The binder, a nanobody, covers a patch of thioredoxin from Callosobruchus maculatus that includes the segment around the active-site cysteines, a neighbouring helix, and the exposed loop that follows that helix. All effects on binding described here, like the structures themselves, come from computational prediction and not from experiment.

Target sequence: MVTPVKGKEELESHLRSAGKKLVVVEFYASWCHTCQKMGQKFEEVKNEFPDVIFLKVDVDENVELSQEYEITNMPTYILFKRNEVVGSFTGNKVETLSKLITQKLLGQN

Starting nanobody: QVQLQESGGGLVQAGGSLRLSCTVSGRTLDSLSMGWFRQAAGKGREFVAAMNWNGDVYYHTDSVKGRFTISKDSAKNTMYLQMNSLKPEDTAVYYCAHVLFDKDDPESIGVLNWGQGTQVTVSS

This is the structural model for those sequences.
Amino acid sequence: MVTPVKGKEELESHLRSAGKKLVVVEFYASWCHTCQKMGQKFEEVKNEFPDVIFLKVDVDENVELSQEYEITNMPTYILFKRNEVVGSFTGNKVETLSKLITQKLLGQN
Amino acid sequence: QVQLQESGGGLVQAGGSLRLSCTVSGRTLDSLSMGWFRQAAGKGREFVAAMNWNGDVYYHTDSVKGRFTISKDSAKNTMYLQMNSLKPEDTAVYYCAHVLFDKDDPESIGVLNWGQGTQVTVSS
């Protein structure tokens, strides 16, 4: 089960604890149909990448985080390495998300 | 944080026009999705129009399309709602809002925060 995060302090704690590991954060809402379709697939992605940390943020409970990361459309995935954003993806194509994760694990980009 | 300030409301005769403004601070407007909502007395808030960050526009169909136009001026960090051919049923408090979309269903809109509202009154 992907770990939910409430608030900026909790997100930052996860980012600090991650060390060198890639962190993938899903921004979602319960009313978002596309997010619901992606939800099961996102759990499968988590199982494909056991060395990656997966988090989720409910935008209705995390207005400040949603504004900080300039979320406009859902679902949006933000990838972090060493507390820095290294990529993002908005959409419902799990293969694109998996490719992006693989790219960031293999490269420094 | 994103801060929103509406202006441009007032009293207008049926058939007339008004332009509402929403000035955005805290973020550049070009990185945001924004919308207009309205609330008539005794009713809930109703979606009017929205603009995605990429410039795509959406209107509540039938009742406002063709009469209302959403636009922006990036240099002034301001979003507009041009309202033409106004009718008494357009009377409401109009709100600008910072919104989020479901990627594949733009009719599913969430609101992160609201402006304070501006009254539009259309007399017959």
């Amino acid at each position: 089960m992907v770990t939910p995060v409430k608030g900026k302090e909790e997100l930052e704690s996860h980012l600090r604890s991650a060390g060198k590991k890639l962190v993938v954060v899903e921004f979602y809402a319960s009313w978002c149909h596309t997010c619901q379709k992606m939800g099961q697939k996102f759990e499968e992605v988590k199982n494909e990448f056991p060395d990656v940390i997966f988090l989720k943020v409910d935008v209705d409970e995390n207005v400040e985080l949603s504004q900080e990361y300039e979320i406009t459309n859902m679902p949006t995935y933000i990838l972090f390495k060493r507390n820095e954003v290294v990529g993002s993806f908005t959409g419902n194509k799990v293969e694109t998300l998996s490719k992006l994760i693989t790219q960031k694990l293999l490269g420094q980009n | 944080q994103v801060q929103l300030q509406e202006s441009g409301g007032g009293l207008v005769q049926a058939g007339g026009s008004l332009r509402l403004s929403c000035t955005v601070s805290g973020r550049t407007l070009d990185s945001l999705s924004m919308g207009w909502f309205r609330q008539a007395a005794g009713k809930g808030r109703e979606f009017v129009a929205a603009m995605n960050w990429n410039g795509d526009v959406y209107y509540h169909t039938d009742s406002v399309k063709g009469r209302f136009t959403i636009s922006k001026d990036s240099a002034k960090n301001t979003m507009y709602l041009q309202m033409n051919s106004l009718k008494p049923e357009d009377t409401a408090v109009y709100y600008c809002a910072h919104v989020l979309f479901d990627k594949d269903d733009p009719e599913s809109i969430g609101v992160l925060n609201w402006g304070q509202g501006t009254q539009v009154t259309v007399s017959s």

Residues are numbered sequentially along each chain, not by an antibody scheme. At the start, CDR3 supplies most of the interface. Binder F101 and K103 form main-chain hydrogen bonds with the target loop at T72 and M74, while binder L100 rests against target V59, I71, T72 and M74. On one side, binder D102 meets target C32, H33 and T34; on the other, binder H98 and N113 hydrogen-bond to target Q67. Each step makes substitutions in the parent, meaning the best nanobody so far.

Q: What does S33R/F101I/I109F do to the starting design?

A: Predicted affinity decreases sharply. In the parent, binder F101 pairs its backbone with target T72 and M74, while binder S33 and I109 only graze target T72 and W31, respectively. The variant cannot be placed reliably on the target, and the loss cannot be assigned to any one substitution.

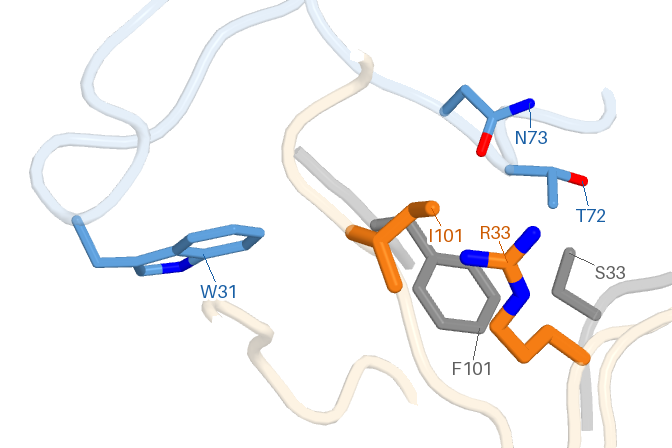
F101I and S33R near target W31, T72 and N73, with old side chains in gray, new ones in orange and target residues in blue. Dashes in these pictures mark polar contacts in a single prediction; some don't hold up in repeat predictions, and the text doesn't count them.

Q: How does S33T, in CDR1, fare?

A: It is predicted to be deleterious. Threonine, like serine, makes only marginal contact with target T72, but the hydrogen bonds from binder N52 to target N73 and from binder N113 to target Q67 disappear. The added methyl group may shift how the neighbouring loops sit.

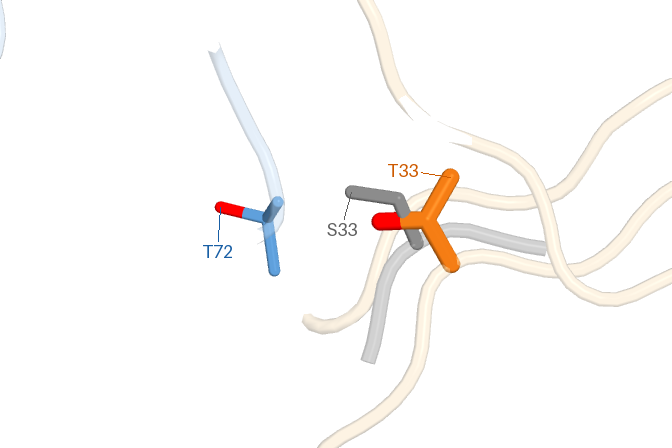
S33T beside target T72.

Q: What follows from I109V in CDR3?

A: Predicted affinity is essentially unchanged, so the parent stays. Either side chain just brushes target W31. Elsewhere, binder R27 gains a salt bridge with target E70 and binder N52 loses its hydrogen bond to target N73, changes that may offset each other.

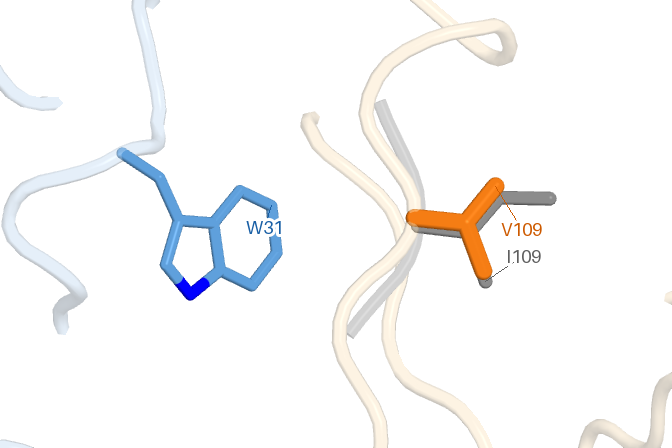
I109V beside target W31.

Q: What is the effect of K103R in CDR3?

A: The modelled interface improves, and K103R is carried forward. Arginine keeps the positive charge and the main-chain hydrogen bond with target M74, and it also lies against target G91. Its broader end group probably covers surface that lysine leaves open.

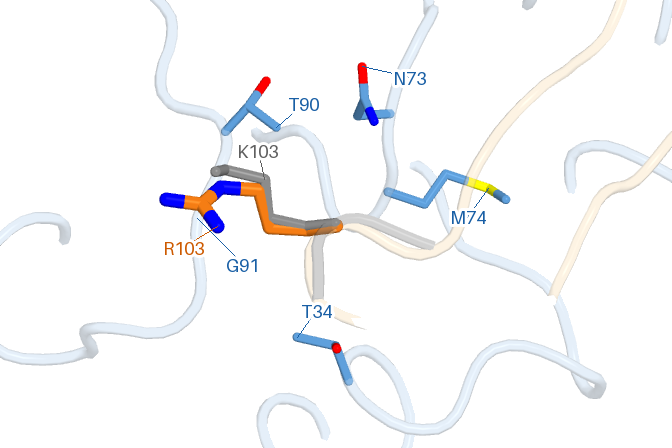
K103R among target T34, N73, M74, T90 and G91.

Q: How does the new parent respond to L32V/L100P/D102V?

A: The modelled interface deteriorates severely, leaving no dependable bound arrangement. Binder L32 is peripheral, but L100 sits in the largely hydrophobic patch around target I71 and M74, and binder D102 hydrogen-bonds to target H33 and T34. Proline restricts the backbone and a valine side chain cannot accept hydrogen bonds, so either could be responsible.

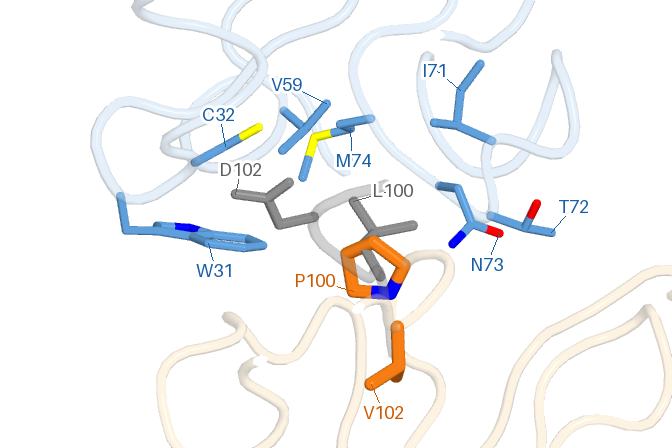
L100P and D102V, overlaid on the parent's pose, near target W31, C32, V59, I71, T72 and M74.

Q: What does I109V do now that the parent carries R103?

A: It is again predicted to be neutral and is not kept. Contact with target W31 remains minimal, which suggests that the extra carbon of isoleucine contributes little.

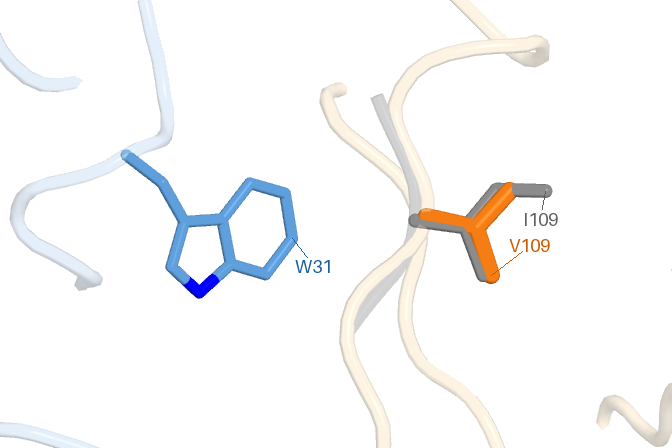
I109V next to target W31.

Q: Where does S31T/F101L/S108E lead?

A: Predicted affinity falls steeply, and no convincing complex emerges. In the parent, binder S31 hydrogen-bonds to target E70, binder F101 pairs with the target loop, and binder S108 lies against target W31. A charged glutamate may sit poorly against that indole ring, but this step does not separate the substitutions.

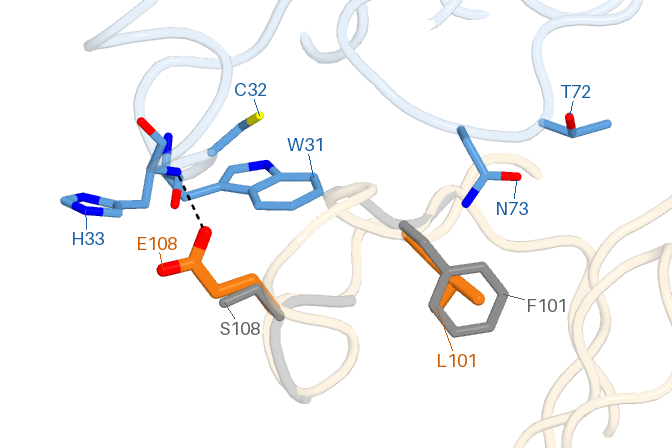
F101L and S108E near target W31, C32, H33, T72 and N73.

Q: What about S108V alone, in CDR3?

A: This substitution is predicted to be strongly deleterious. Serine fits against target W31, whereas the valine variant has no reliable placement. A hydrophobic group might seem a natural partner for tryptophan, but this spot may need serine's small size or its polarity.

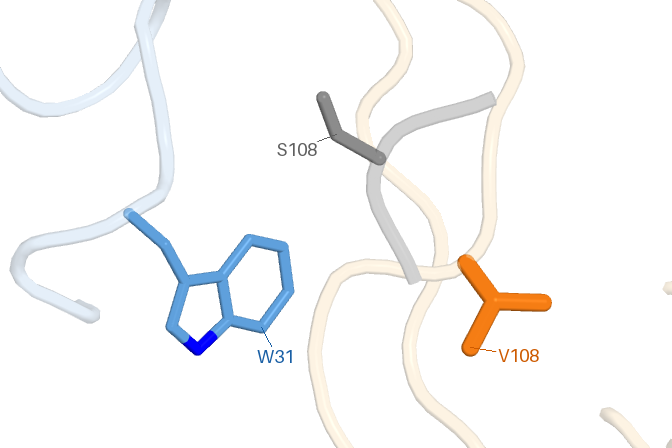
S108V, overlaid on the parent's pose, beside target W31.

Q: What happens with S33K?

A: There is a large decrease in predicted affinity. Binder S33 scarcely reaches target T72, yet with lysine in its place the binding mode becomes uncertain. A long, charged side chain may be hard to accommodate beside the target loop.

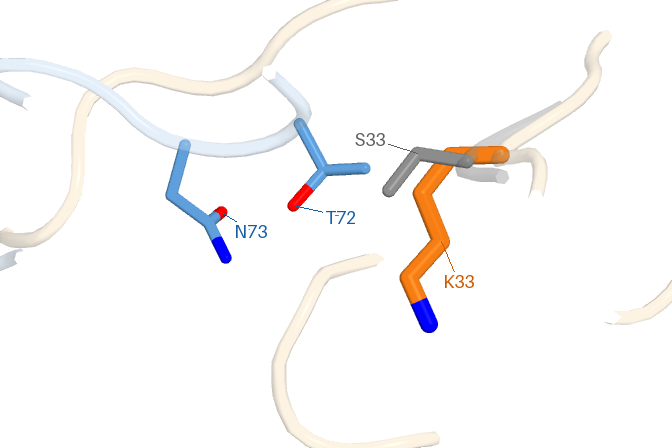
S33K beside target T72 and N73.

Q: How does F101W compare with the parent?

A: The modelled interface deteriorates markedly. Tryptophan preserves the backbone pairing with target T72 and M74, but hydrogen bonds are lost from binder S31 to target E70 and from binder W53 to target T72. The larger ring may displace CDR1 and CDR2 while CDR3 stays anchored.

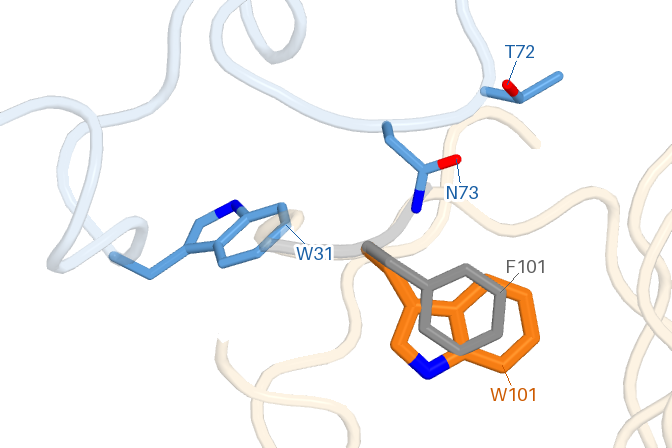
F101W near target W31, T72 and N73.

Q: What comes of S33T/N52H/N113T, which alters each CDR?

A: Predicted affinity decreases. Binder T33 remains at the fringe of target T72, binder H52 keeps the hydrogen bond to target N73 and adds contact with T72, and binder T113 still bonds to target Q67. Binder L100 gains contact with target W31, but binder S31 loses its bond to target E70. These mixed changes do not clearly explain the result.

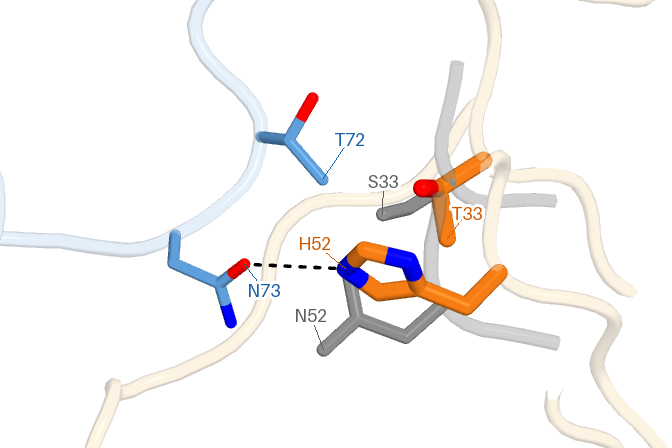
N52H and S33T beside target T72 and N73.

Q: What does V99I/G110N/N113R, all within CDR3, do?

A: The combination is predicted to be highly deleterious, with no trustworthy bound structure. In the parent, binder V99 and G110 only skim target T72 and W31, respectively, and binder N113 bonds to target Q67. Each replacement is larger, so crowding or a change in loop shape is plausible, though none is tested alone.

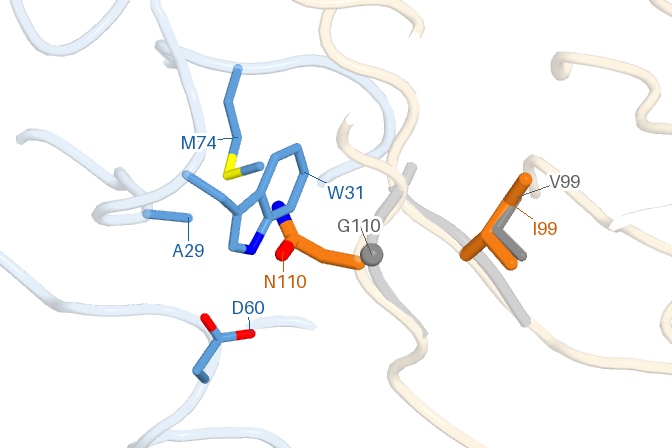
G110N and V99I, overlaid on the parent's pose, near target A29, W31, D60 and M74.

Q: What is the result of D102E?

A: Predicted affinity drops greatly, and the nanobody no longer settles into a clear position. The binder's aspartate nestles against target C32 and T34, hydrogen-bonding to the backbone of H33 and T34 and to the T34 side chain. Backbone NH groups at the start of a helix suit a well-placed carboxylate. Glutamate has the same charge, so its extra length probably spoils the geometry.

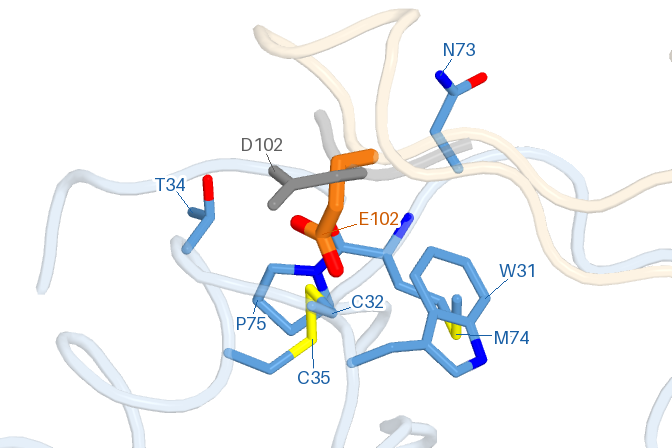
D102E, overlaid on the parent's pose, near target W31, C32, T34, C35, M74 and P75.

Q: How does L112P, late in CDR3, turn out?

A: The modelled interface deteriorates drastically. Leucine leans on target V63 and S66 in the helix, and the proline variant yields no credible complex. Proline may both remove that packing and distort the loop next to binder N113.

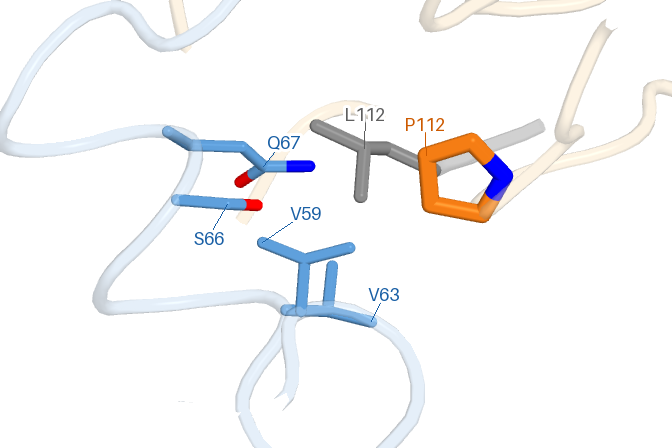
L112P near target V59, V63, S66 and Q67.

Q: What is predicted for S31N/N52Q/S108W?

A: It is predicted to be very deleterious. In the parent, these positions meet target E70, N73 and W31, respectively; the variant's placement is too uncertain to assign contacts. Bulk at binder position 108 is a reasonable suspect given S108V, but the other substitutions may contribute.

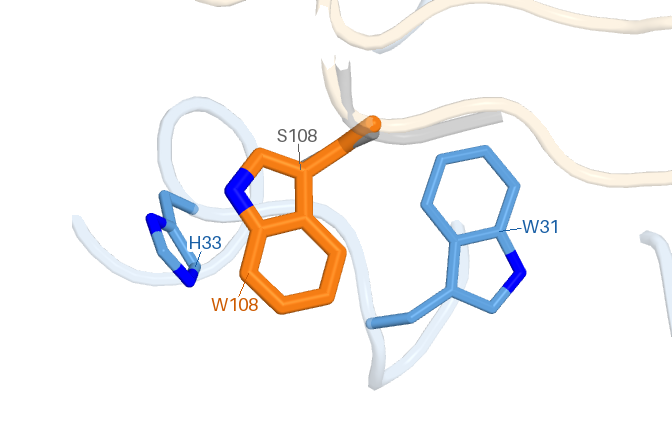
S108W beside target W31 and H33.

Q: And what of S33I?

A: Predicted affinity decreases by a wide margin. Serine's glancing contact with target T72 gives way to an unresolved binding mode. Since hydrophobic isoleucine and charged lysine both do much more harm than threonine, size seems a likelier explanation than charge.

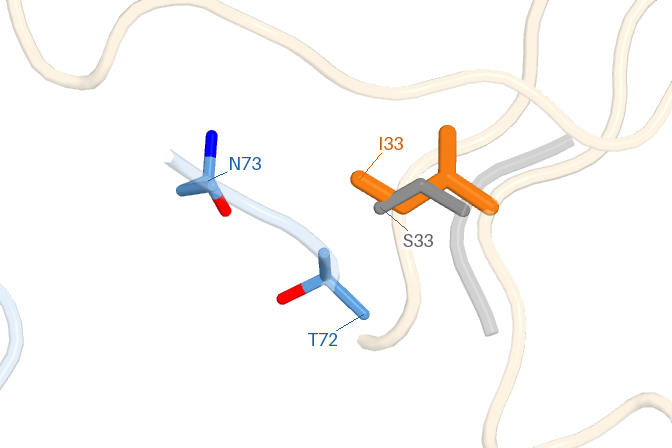
S33I beside target T72 and N73.

Q: How does S31H, in CDR1, affect the complex?

A: The modelled interface improves greatly, and S31H joins K103R in the parent. Histidine retains the hydrogen bond that serine makes to target E70 and also rests against that residue, while binder R27 gains contact with target E68. The imidazole ring probably suits this site because it offers both a hydrogen-bond donor and a packing surface.

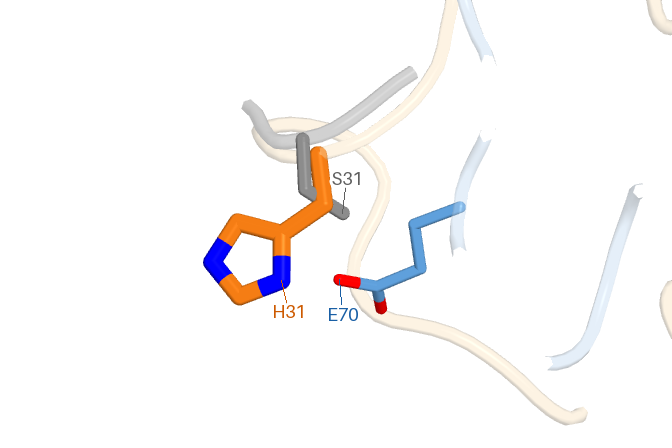
S31H beside target E70.

Q: What does S33T do alongside binder H31?

A: Once more, predicted affinity decreases. Threonine now makes fuller contact with target T72 than serine does, and binder R27 gains contact with target Q67, but a backbone hydrogen bond from binder D104 to target T34 is lost. The added packing apparently fails to compensate, and the parent keeps serine.

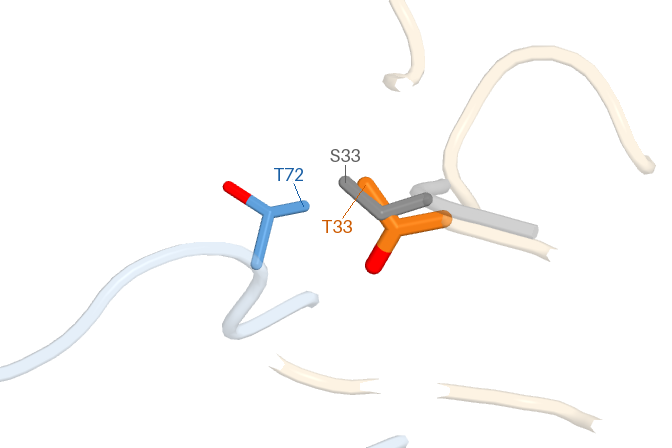
S33T next to target T72.

Q: How does S33T/L100V/R103V fare?

A: It is predicted to be beneficial, and all three substitutions are kept. Binder V103 preserves the main-chain bond with target M74 and the contact with G91, and adds packing against target T34, N73, M74 and T90. Binder V100 trades target V59 for W31 while holding I71, T72 and M74, and binder L112 picks up target V59. Binder T33 presses against target T72, although binder D104 again loses its backbone bond to target T34. Because S33T alone is unfavorable in this parent, the gain presumably depends on one or both valines, whose compact shape may let CDR3 fit more closely.

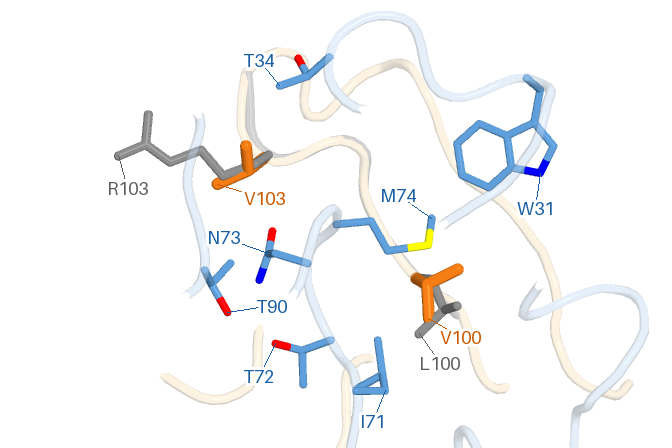
R103V and L100V among target W31, T34, I71, T72, N73, M74 and T90.

The best design overall carries S31H/S33T/L100V/K103V. Its predicted affinity is far higher than that of the starting nanobody, and its interface is modelled with confidence.

Final nanobody: QVQLQESGGGLVQAGGSLRLSCTVSGRTLDHLTMGWFRQAAGKGREFVAAMNWNGDVYYHTDSVKGRFTISKDSAKNTMYLQMNSLKPEDTAVYYCAHVVFDVDDPESIGVLNWGQGTQVTVSS

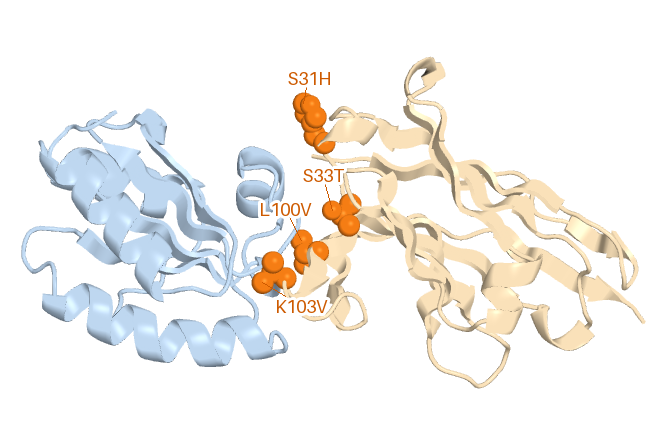
The whole final complex, with the target in pale blue, the binder in pale orange and the side chains that differ from the start as orange spheres.

Against this target, the predictions favor a CDR3 whose backbone at positions 101 and 103 pairs with target T72 and M74. Around that anchor, they favor an aliphatic side chain at binder position 100, phenylalanine at 101, and aspartate at 102 to meet target H33 and T34. At binder position 103, packing toward target G91 appears to matter more than charge: arginine is preferred to lysine, and valine serves in the best combination.

On the flanks, the favored design uses binder H31 and R27 to engage target E70, binder L112 to cover target V59, V63 and S66, and the polar binder residues H98 and N113 to hydrogen-bond to target Q67. Binder D104 adds hydrogen bonds to target T34 and N92, while binder position 109 accepts isoleucine or valine about equally.

The predictions argue against glutamate at binder position 102, tryptophan at 101, proline at 112, and valine in place of the small serine at 108. Binder position 33 is best kept small as well: lysine and isoleucine are strongly disfavored, and threonine appears in an improved design only together with the valines at 100 and 103.